Antibody design against a Polymorphobacter TusA family protein

The target is a small sulfurtransferase of the TusA family from Polymorphobacter. The site spans a loop and helical surfaces, where exposed hydrophobic side chains lie among arginines.

Target sequence: MTGPTLIDARGLRCPWPVLRLARALRDGASVELLSDDPAAAGEVAAFAAGRGLKIIASESAAGSMRFVVGG

Starting antibody Fv: VH: QVQLQQPGAELVRPGASVKLSCKASGYTSDLTMMNWFKQRPDQGLEWIGRILVDLRILHYNQKFKDKAILTVDRSSSTAYMQLSSLTSEDSAVYYCTRGDFGDPDDPDGEYWGQGTSVTVSS VL: DVVMTQTPLSLPVSLGDQASISCRSSQTLLYKKEYSFLHWYLQKPGQSPKLLIYKASIRTSGVPDRFSGSGSGTDFTLKISRVEAEDLGVYFCSQSFEQNLTFGGGTKLEIK

The predicted pose of the binder on its target:
Amino acid sequence: MTGPTLIDARGLRCPWPVLRLARALRDGASVELLSDDPAAAGEVAAFAAGRGLKIIASESAAGSMRFVVGG
Amino acid sequence: QVQLQQPGAELVRPGASVKLSCKASGYTSDLTMMNWFKQRPDQGLEWIGRILVDLRILHYNQKFKDKAILTVDRSSSTAYMQLSSLTSEDSAVYYCTRGDFGDPDDPDGEYWGQGTSVTVSS
Amino acid sequence: DVVMTQTPLSLPVSLGDQASISCRSSQTLLYKKEYSFLHWYLQKPGQSPKLLIYKASIRTSGVPDRFSGSGSGTDFTLKISRVEAEDLGVYFCSQSFEQNLTFGGGTKLEIK
Repeated sequence: MTGPTLIDARGLRCPWPVLRLARALRDGASVELLSDDPAAAGEVAAFAAGRGLKIIASESAAGSMRFVVGG
Repeated sequence: QVQLQQPGAELVRPGASVKLSCKASGYTSDLTMMNWFKQRPDQGLEWIGRILVDLRILHYNQKFKDKAILTVDRSSSTAYMQLSSLTSEDSAVYYCTRGDFGDPDDPDGEYWGQGTSVTVSS
Repeated sequence: DVVMTQTPLSLPVSLGDQASISCRSSQTLLYKKEYSFLHWYLQKPGQSPKLLIYKASIRTSGVPDRFSGSGSGTDFTLKISRVEAEDLGVYFCSQSFEQNLTFGGGTKLEIK
């Protein structure tokens, strides 16, 4: 598989979205994370910056965010 | 295997502060998420807060936001909780944990310290 | 905060008895019809709590199959089919659905 691993974390409250992201990235793969917790964007951004990882963020449906994280 | 070392007991005076330590050792000494809990005798556990070490993010139970300060020293692999303005209500056993406490996807990654018994005595 | 209510507070048993412990949450712990963020711990005398059951019904490694968890949403039960001496201690339910983690008050399993 050449595409990012999908982690659907919609319905989860922080800290679970960023922890699922971190777990999926342990293998060095890029990850696509979905979250609808408003606090998730800040936590994902801090995680990516702390690890020197690239992040692409976009909004999807009402209040949902999509993050592509990896390098 | 991860081990968390906490001092066994602390005796303190009312109105004072105490700084409780939790040193990670063993299989891995890397600190990723640390939680702290309070347990009074024959009672349930109360969550105090957590520190997401790599992110420097702190989450506190509102009840403890003016009582506890959570910090970490990565060079010594030691987490700390400072409790201030101690009263008899603060007499309890305090546990630290490492790992993704309460994460249903990784239950075997949860490690508990042995607890520190704090006694606040006049 | 999510309030977790355990009953009974004390559960005296004879060895070999079945034991049943109830936990109720003040709000649903069910995530997307998939699983509940409800967990069970055992704390033996003088020890730290140890996770027994997660997602309401899944035993952690090394937990004997005489332990079973059931329930969904707000009402949960831990059963021990045949109590052994090593099972004595205090049982706690906990929830991690909300950021502020909360626990039940505990159920002491003890010999009659």

All structures and outcomes here are computed rather than measured, so real binding may differ. Numbering is sequential along each chain. Antibody residues are marked heavy or light, and unmarked residues belong to the target. Each variant is made from, and compared with, the parent sequence, meaning the best design so far.

1. Problem: In CDR-H2, heavy L52 rests on P15 and heavy I57 on E43, while heavy F101 in CDR-H3 grazes W16. What does heavy L52F + I57K + F101L do? Solution: Predicted affinity falls, and the swaps are dropped. Heavy F52 adds L19, heavy K57 forms a salt bridge with E43, and heavy L101 still grazes W16. However, the pose shifts, heavy R50 leaves P15 and heavy H59 loses its hydrogen bond to E43, which may outweigh the gains.

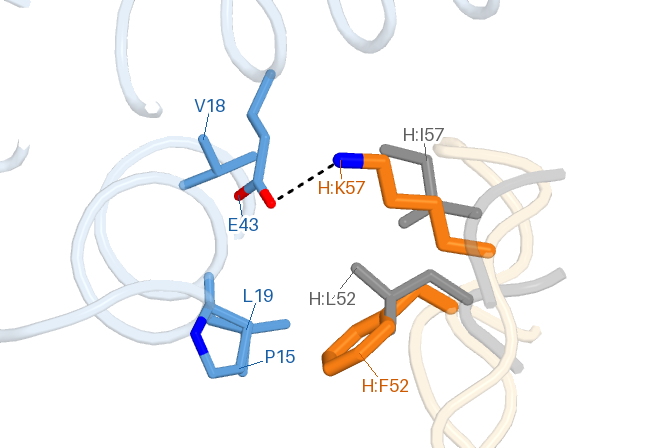
Heavy L52F + I57K near P15, L19 and E43, with old side chains gray, new ones orange and target residues blue. Throughout, dashed lines are the polar contacts of just the one model drawn; only those that persist from model to model count as bonds in the text.

2. Problem: Light Y31 in CDR-L1 lies against G11 and L12, and light F97 in CDR-L3 brushes R13. How does light Y31H + F97G fare? Solution: Predicted affinity holds level, so the parent sequence stays. Both positions keep their contacts, suggesting that a smaller ring can cover this loop and that the light F97 side chain adds little.

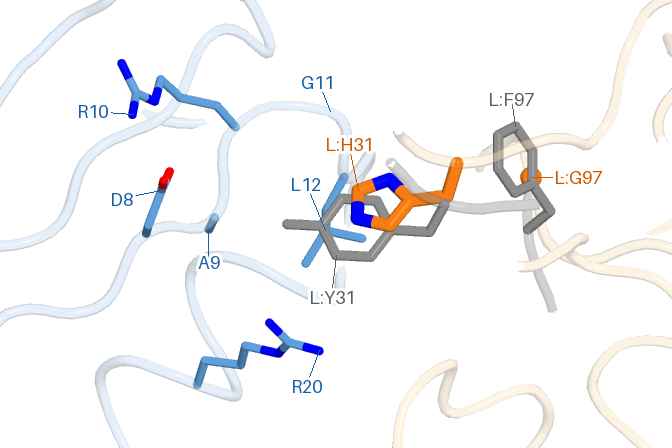
Light Y31H + F97G with target R10, G11 and L12.

3. Problem: Heavy R50 in CDR-H2 sits against P15, and heavy I57 against E43. What follows from heavy R50Y + I57Q? Solution: The pair is computed to be neutral and is not kept. Each new residue retains the old partner. Fresh packing by heavy L31 on V18, L19 and F47 may offset losses that include the heavy H59 hydrogen bond to E43.

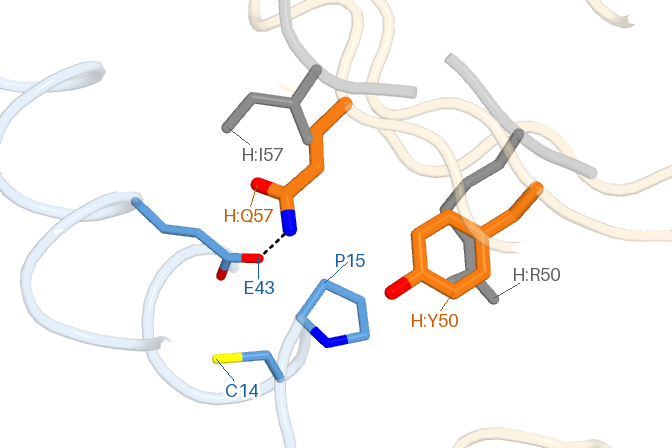
Heavy R50Y + I57Q beside target C14, P15 and E43.

4. Problem: Heavy L55 in CDR-H2 contacts V18 and F47, and light Y35 in CDR-L1 hydrogen bonds to R20. What happens with heavy L55S + light Y35F? Solution: Predicted affinity hardly moves, and the parent sequence stands. Heavy S55 meets A46, while light F35, lacking the hydroxyl, releases R20. A new salt bridge from heavy D30 to R26 may compensate.

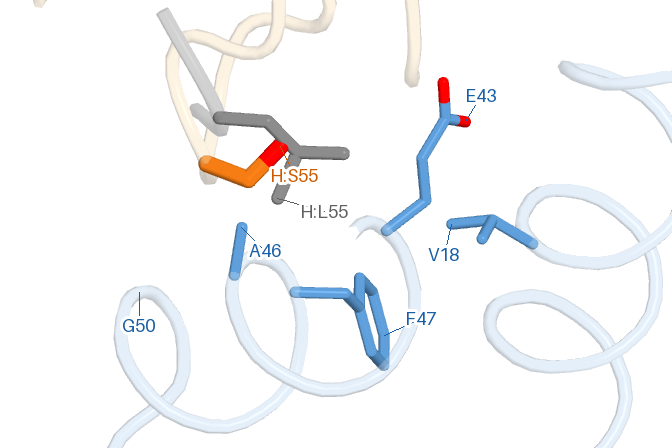
Heavy L55S among target V18, A46 and F47.

5. Problem: Heavy D54 in CDR-H2 skims R51, light Y35 bonds to R20, and the light S96 backbone in CDR-L3 bonds to W16. What about heavy D54H + light Y35F + light S96G? Solution: The computed effect is neutral, and nothing carries forward. Both hydrogen bonds disappear and heavy H54 has no lasting partner. Heavy D30 pairs with R51, possibly balancing the loss.

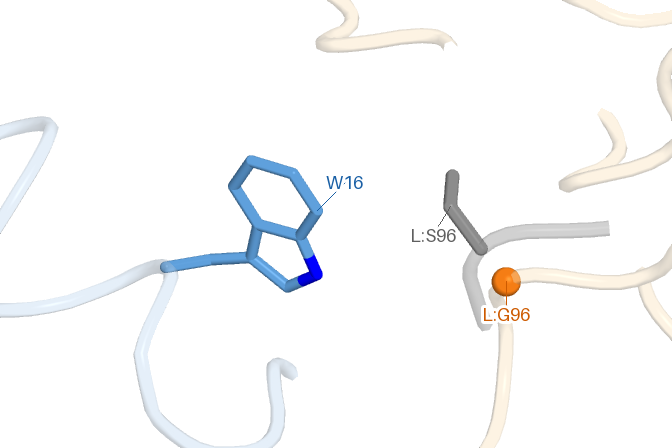
Light S96G next to target W16.

6. Problem: Light Y31 covers G11 and L12, light S96 bonds to W16, and light Q99 in CDR-L3 only just reaches C14. What does light Y31F + S96T + Q99T do? Solution: Predicted affinity rises, and this becomes the parent sequence. Light F31 and light T96 preserve the old contacts, while light T99 nestles against C14 and hydrogen bonds to its backbone. Heavy D30 also pairs with R26. Threonine's methyl and hydroxyl plausibly suit C14, though no swap is tested alone.

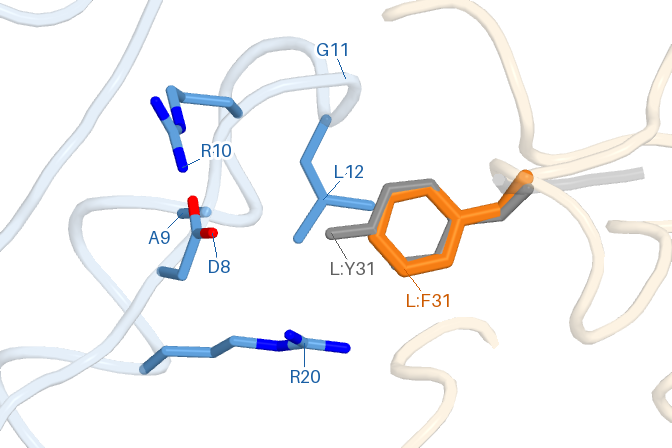
Light Y31F with target R10, G11 and L12.

7. Problem: Heavy L55 touches V18 and F47, and light F37 in CDR-L1 leans on L12. How does heavy L55F + light F37I compare? Solution: Predicted affinity is similar, so neither swap is kept. Heavy F55 retains only F47, and light I37 scarcely reaches L12. New hydrogen bonds elsewhere, to R51 and R10, may make up for the thinner packing.

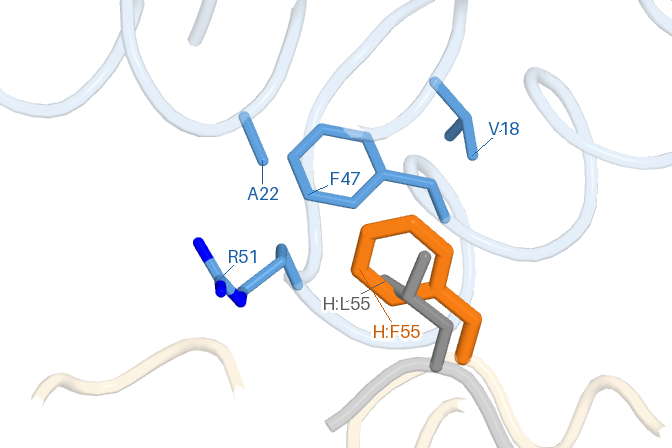
Heavy L55F near target V18, A22 and F47.

8. Problem: Heavy M33 in CDR-H1 lies against W16 and L19, and light F31 against G11 and L12. What comes of heavy M33W + light F31L? Solution: Predicted affinity falls sharply, and the variant is discarded. Heavy W33 trades W16 for P15, while light L31 keeps both partners. A rigid indole may fit poorly where flexible methionine sits, but the contacts do not explain so large a drop or separate the swaps.

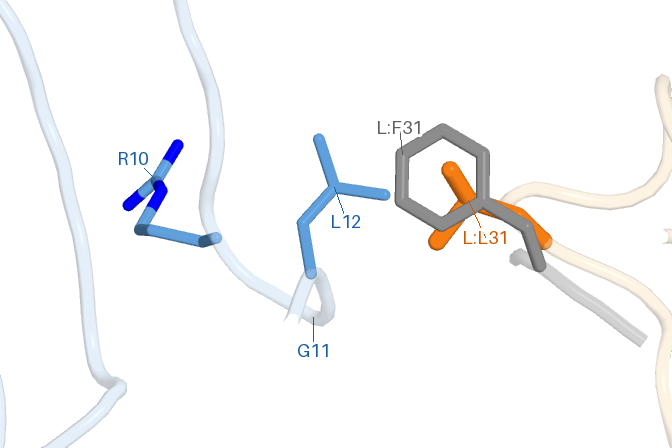
Light F31L beside target R10, G11 and L12.

9. Problem: Light F97 brushes G11 and R13, and light T99 both touches and hydrogen bonds to C14. What does light F97S + T99W bring? Solution: It is computed to be unfavorable, and the parent sequence stays. Light S97 still brushes R13, and light W99 touches C14 without the hydrogen bond. That loss is a likely cause, since glycine is tolerated at light 97 in variant 2.

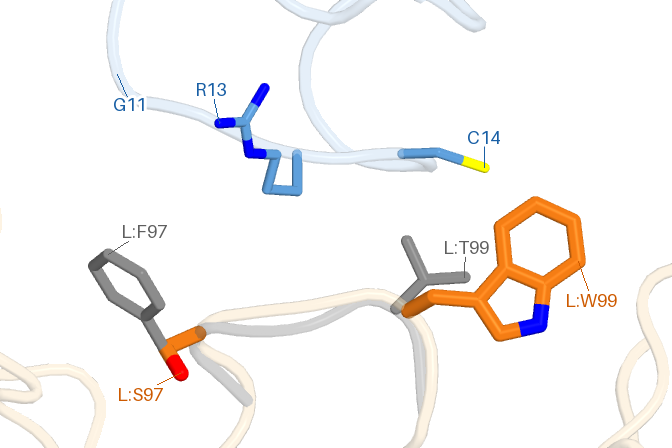
Light F97S + T99W with target G11, R13 and C14.

10. Problem: Light F31 covers G11 and L12, and light F37 also meets L12. How does light F31K + F37Y turn out? Solution: Predicted affinity is about unchanged, and the swaps are set aside. Light K31 keeps only G11, and light Y37 grazes L12. Heavy L55 gains L19 and A22, perhaps offsetting the reduced loop contact.

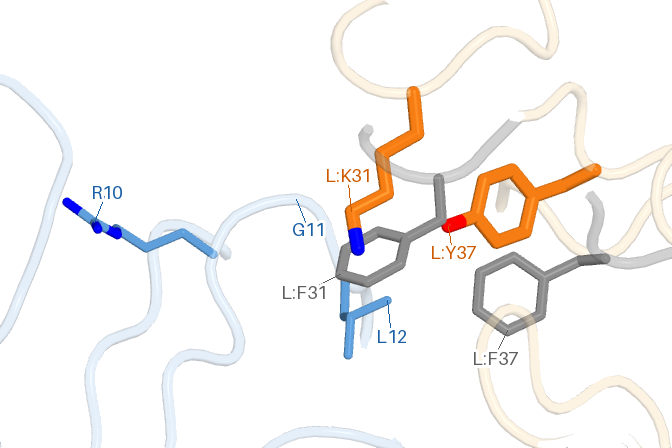
Light F31K + F37Y near target R10, G11 and L12.

11. Problem: Heavy G102 in CDR-H3 skims W16, light F31 covers G11 and L12, and light Y35 bonds to R20. What follows from heavy G102D + light F31N + light Y35Q? Solution: Predicted affinity falls, so the parent sequence remains. Heavy D102 makes a backbone hydrogen bond with R20, light N31 bonds to G11 but leaves L12, and light Q35 disengages. The new polar contacts may not repay the lost packing and the lost light K32 salt bridge to D8.

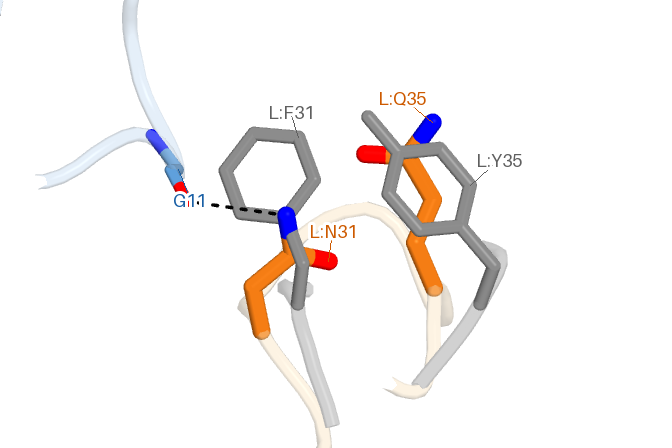
Light F31N + Y35Q by target G11, with the old binder overlaid on the new pose.

12. Problem: In CDR-H3, heavy G99 has no stable target contact and heavy P104 grazes R20. What happens with heavy G99F + P104S? Solution: The pair is computed to be favorable and joins the parent sequence. Heavy S104 makes a backbone hydrogen bond with R23, though heavy D103 loses its salt bridge there. Heavy F99 has no stable partner, yet other residues gain packing on V18, L19 and A22. Replacing glycine and proline may reshape the loop to suit this helix.

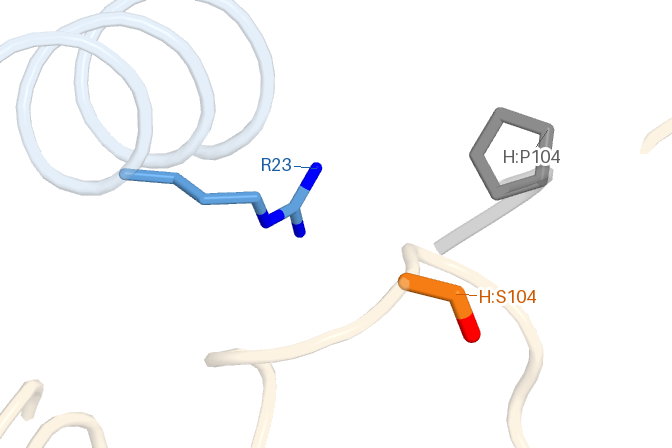
Heavy P104S by target R23, with the old binder overlaid on the new pose.

13. Problem: Heavy L52 now only skims P15 and V18, as light F97 does G11 and R13. What does heavy L52I + light F97Y do? Solution: Predicted affinity stays level, and neither swap is adopted. Heavy I52 settles against P15 and L19, while light Y97 remains marginal at R13. The contacts do not explain why the added packing brings no gain.

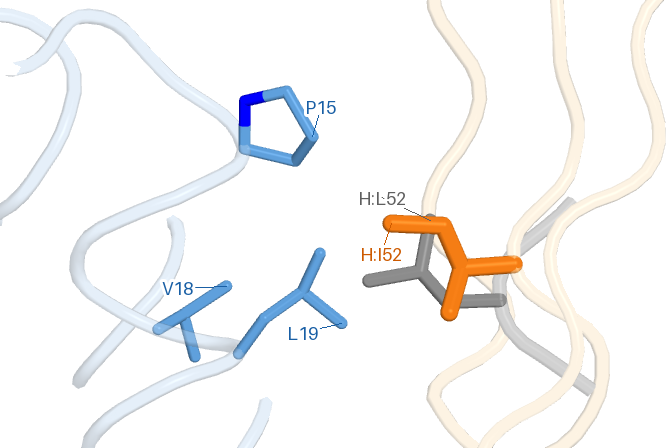
Heavy L52I among target P15, V18 and L19.

14. Problem: Heavy D105 in CDR-H3 touches W16 and forms salt bridges with R20 and R23, while light F31 covers G11 and L12. How does heavy D105N + light F31W fare? Solution: The computed result is a tie, leaving the parent sequence in place. Uncharged heavy N105 offers only a hydrogen bond to R23. Light W31 adds R20 packing and a bond to the R10 backbone, so opposing effects may cancel.

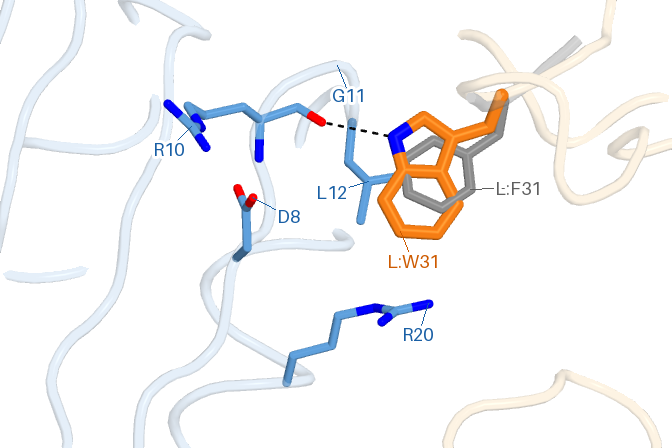
Light F31W with target R10, G11, L12 and R20.

15. Problem: Heavy D30 in CDR-H1 forms a salt bridge with R26, and light Y35 bonds to R20. What about heavy D30E + light Y35W? Solution: Little changes in predicted affinity, and the swaps are not retained. The longer heavy E30 pairs with R51 instead, and light W35 loses R20. Either arginine seems an acceptable partner, and the tyrosine bond again looks dispensable.

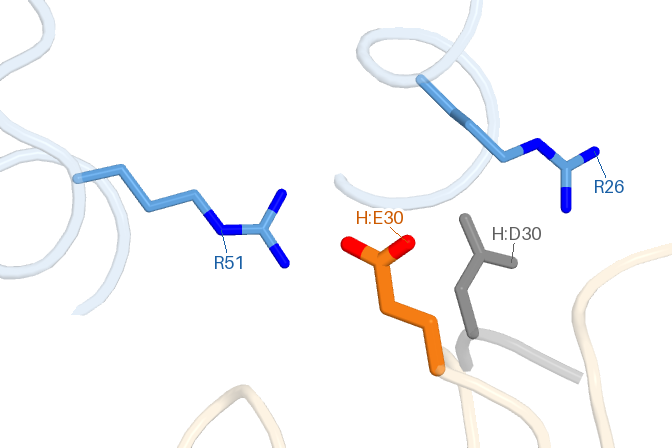
Heavy D30E with target R26 and R51.

16. Problem: Heavy L55 contacts V18, A22 and F47, while light K33 in CDR-L1 has no lasting target partner. What comes of heavy L55V + light K33E? Solution: Predicted affinity rises, giving a new parent sequence. Heavy V55 lies against F47, G50 and R51, heavy M33 gains P15 and L19, and heavy D54 meets R51. The shorter valine may allow closer seating. Light E33 also lacks a partner, but its charge could complement the arginine-rich site, so either swap may contribute.

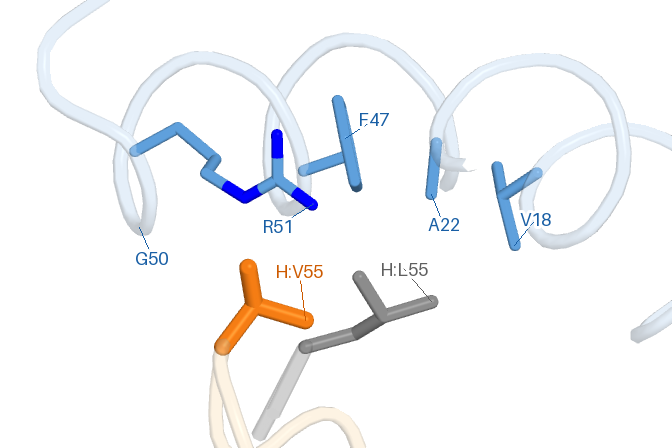
Heavy L55V among target V18, A22, F47, G50 and R51.

17. Problem: Heavy V55 rests on F47, G50 and R51, and light T99 touches and bonds to C14. What does heavy V55S + light T99Q do? Solution: It is computed to be unfavorable and is dropped. Heavy S55 meets only A46, light Q99 keeps the C14 bond without the packing, and a shifted pose brings heavy R98 near the like-charged R26. Serine is tolerated at heavy 55 in variant 4, so the cost may lie in giving up valine's particular fit, threonine's, or both.

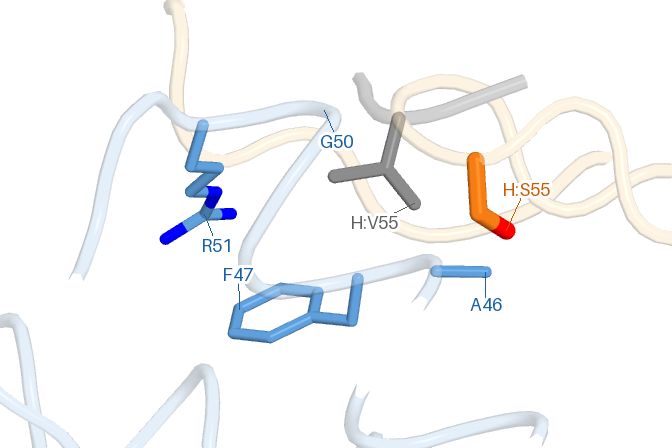
Heavy V55S near target A46, F47, G50 and R51.

The best design is variant 16, carrying heavy L55V + G99F + P104S and light Y31F + K33E + S96T + Q99T. It is computed to be far more favorable than the start, and its interface is modelled with confidence.

Final sequence: VH: QVQLQQPGAELVRPGASVKLSCKASGYTSDLTMMNWFKQRPDQGLEWIGRILVDVRILHYNQKFKDKAILTVDRSSSTAYMQLSSLTSEDSAVYYCTRFDFGDSDDPDGEYWGQGTSVTVSS VL: DVVMTQTPLSLPVSLGDQASISCRSSQTLLFKEEYSFLHWYLQKPGQSPKLLIYKASIRTSGVPDRFSGSGSGTDFTLKISRVEAEDLGVYFCSQTFETNLTFGGGTKLEIK

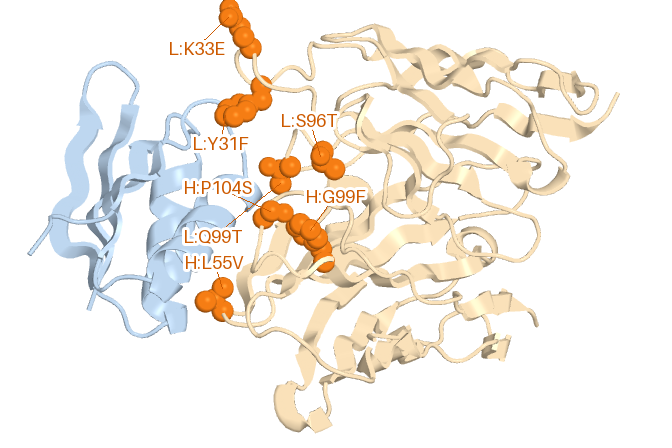
The final complex, with the target pale blue, the binder pale orange and side chains that differ from the start as orange spheres.

The predictions favor hydrophobic cover for P15, W16 and L19, supplied in the final design by heavy M33, heavy L52, heavy F99, heavy F101 and light F37. They also favor compact, branched side chains at two positions: valine at heavy 55 against F47, G50 and R51, and threonine at light 99, which both packs and hydrogen bonds at C14. Because the swaps come in groups, these preferences are inferences.

Around that core, the favored design meets the arginines with acids and backbone hydrogen bonds. Heavy D105 pairs with R20 and R23, heavy D54 pairs with R51, and heavy S104 bonds to R23. Light 31 accepts several rings or lysine beside G11, and light 35 accepts other aromatics.

The predictions argue most strongly against heavy M33W + light F31L. They also disfavor the combinations that replace light T99, put phenylalanine at heavy 52 with lysine at heavy 57, or put amides at light 31 and light 35. An added salt bridge or hydrogen bond does not by itself ensure higher predicted affinity, so judge it together with the surrounding packing and pose.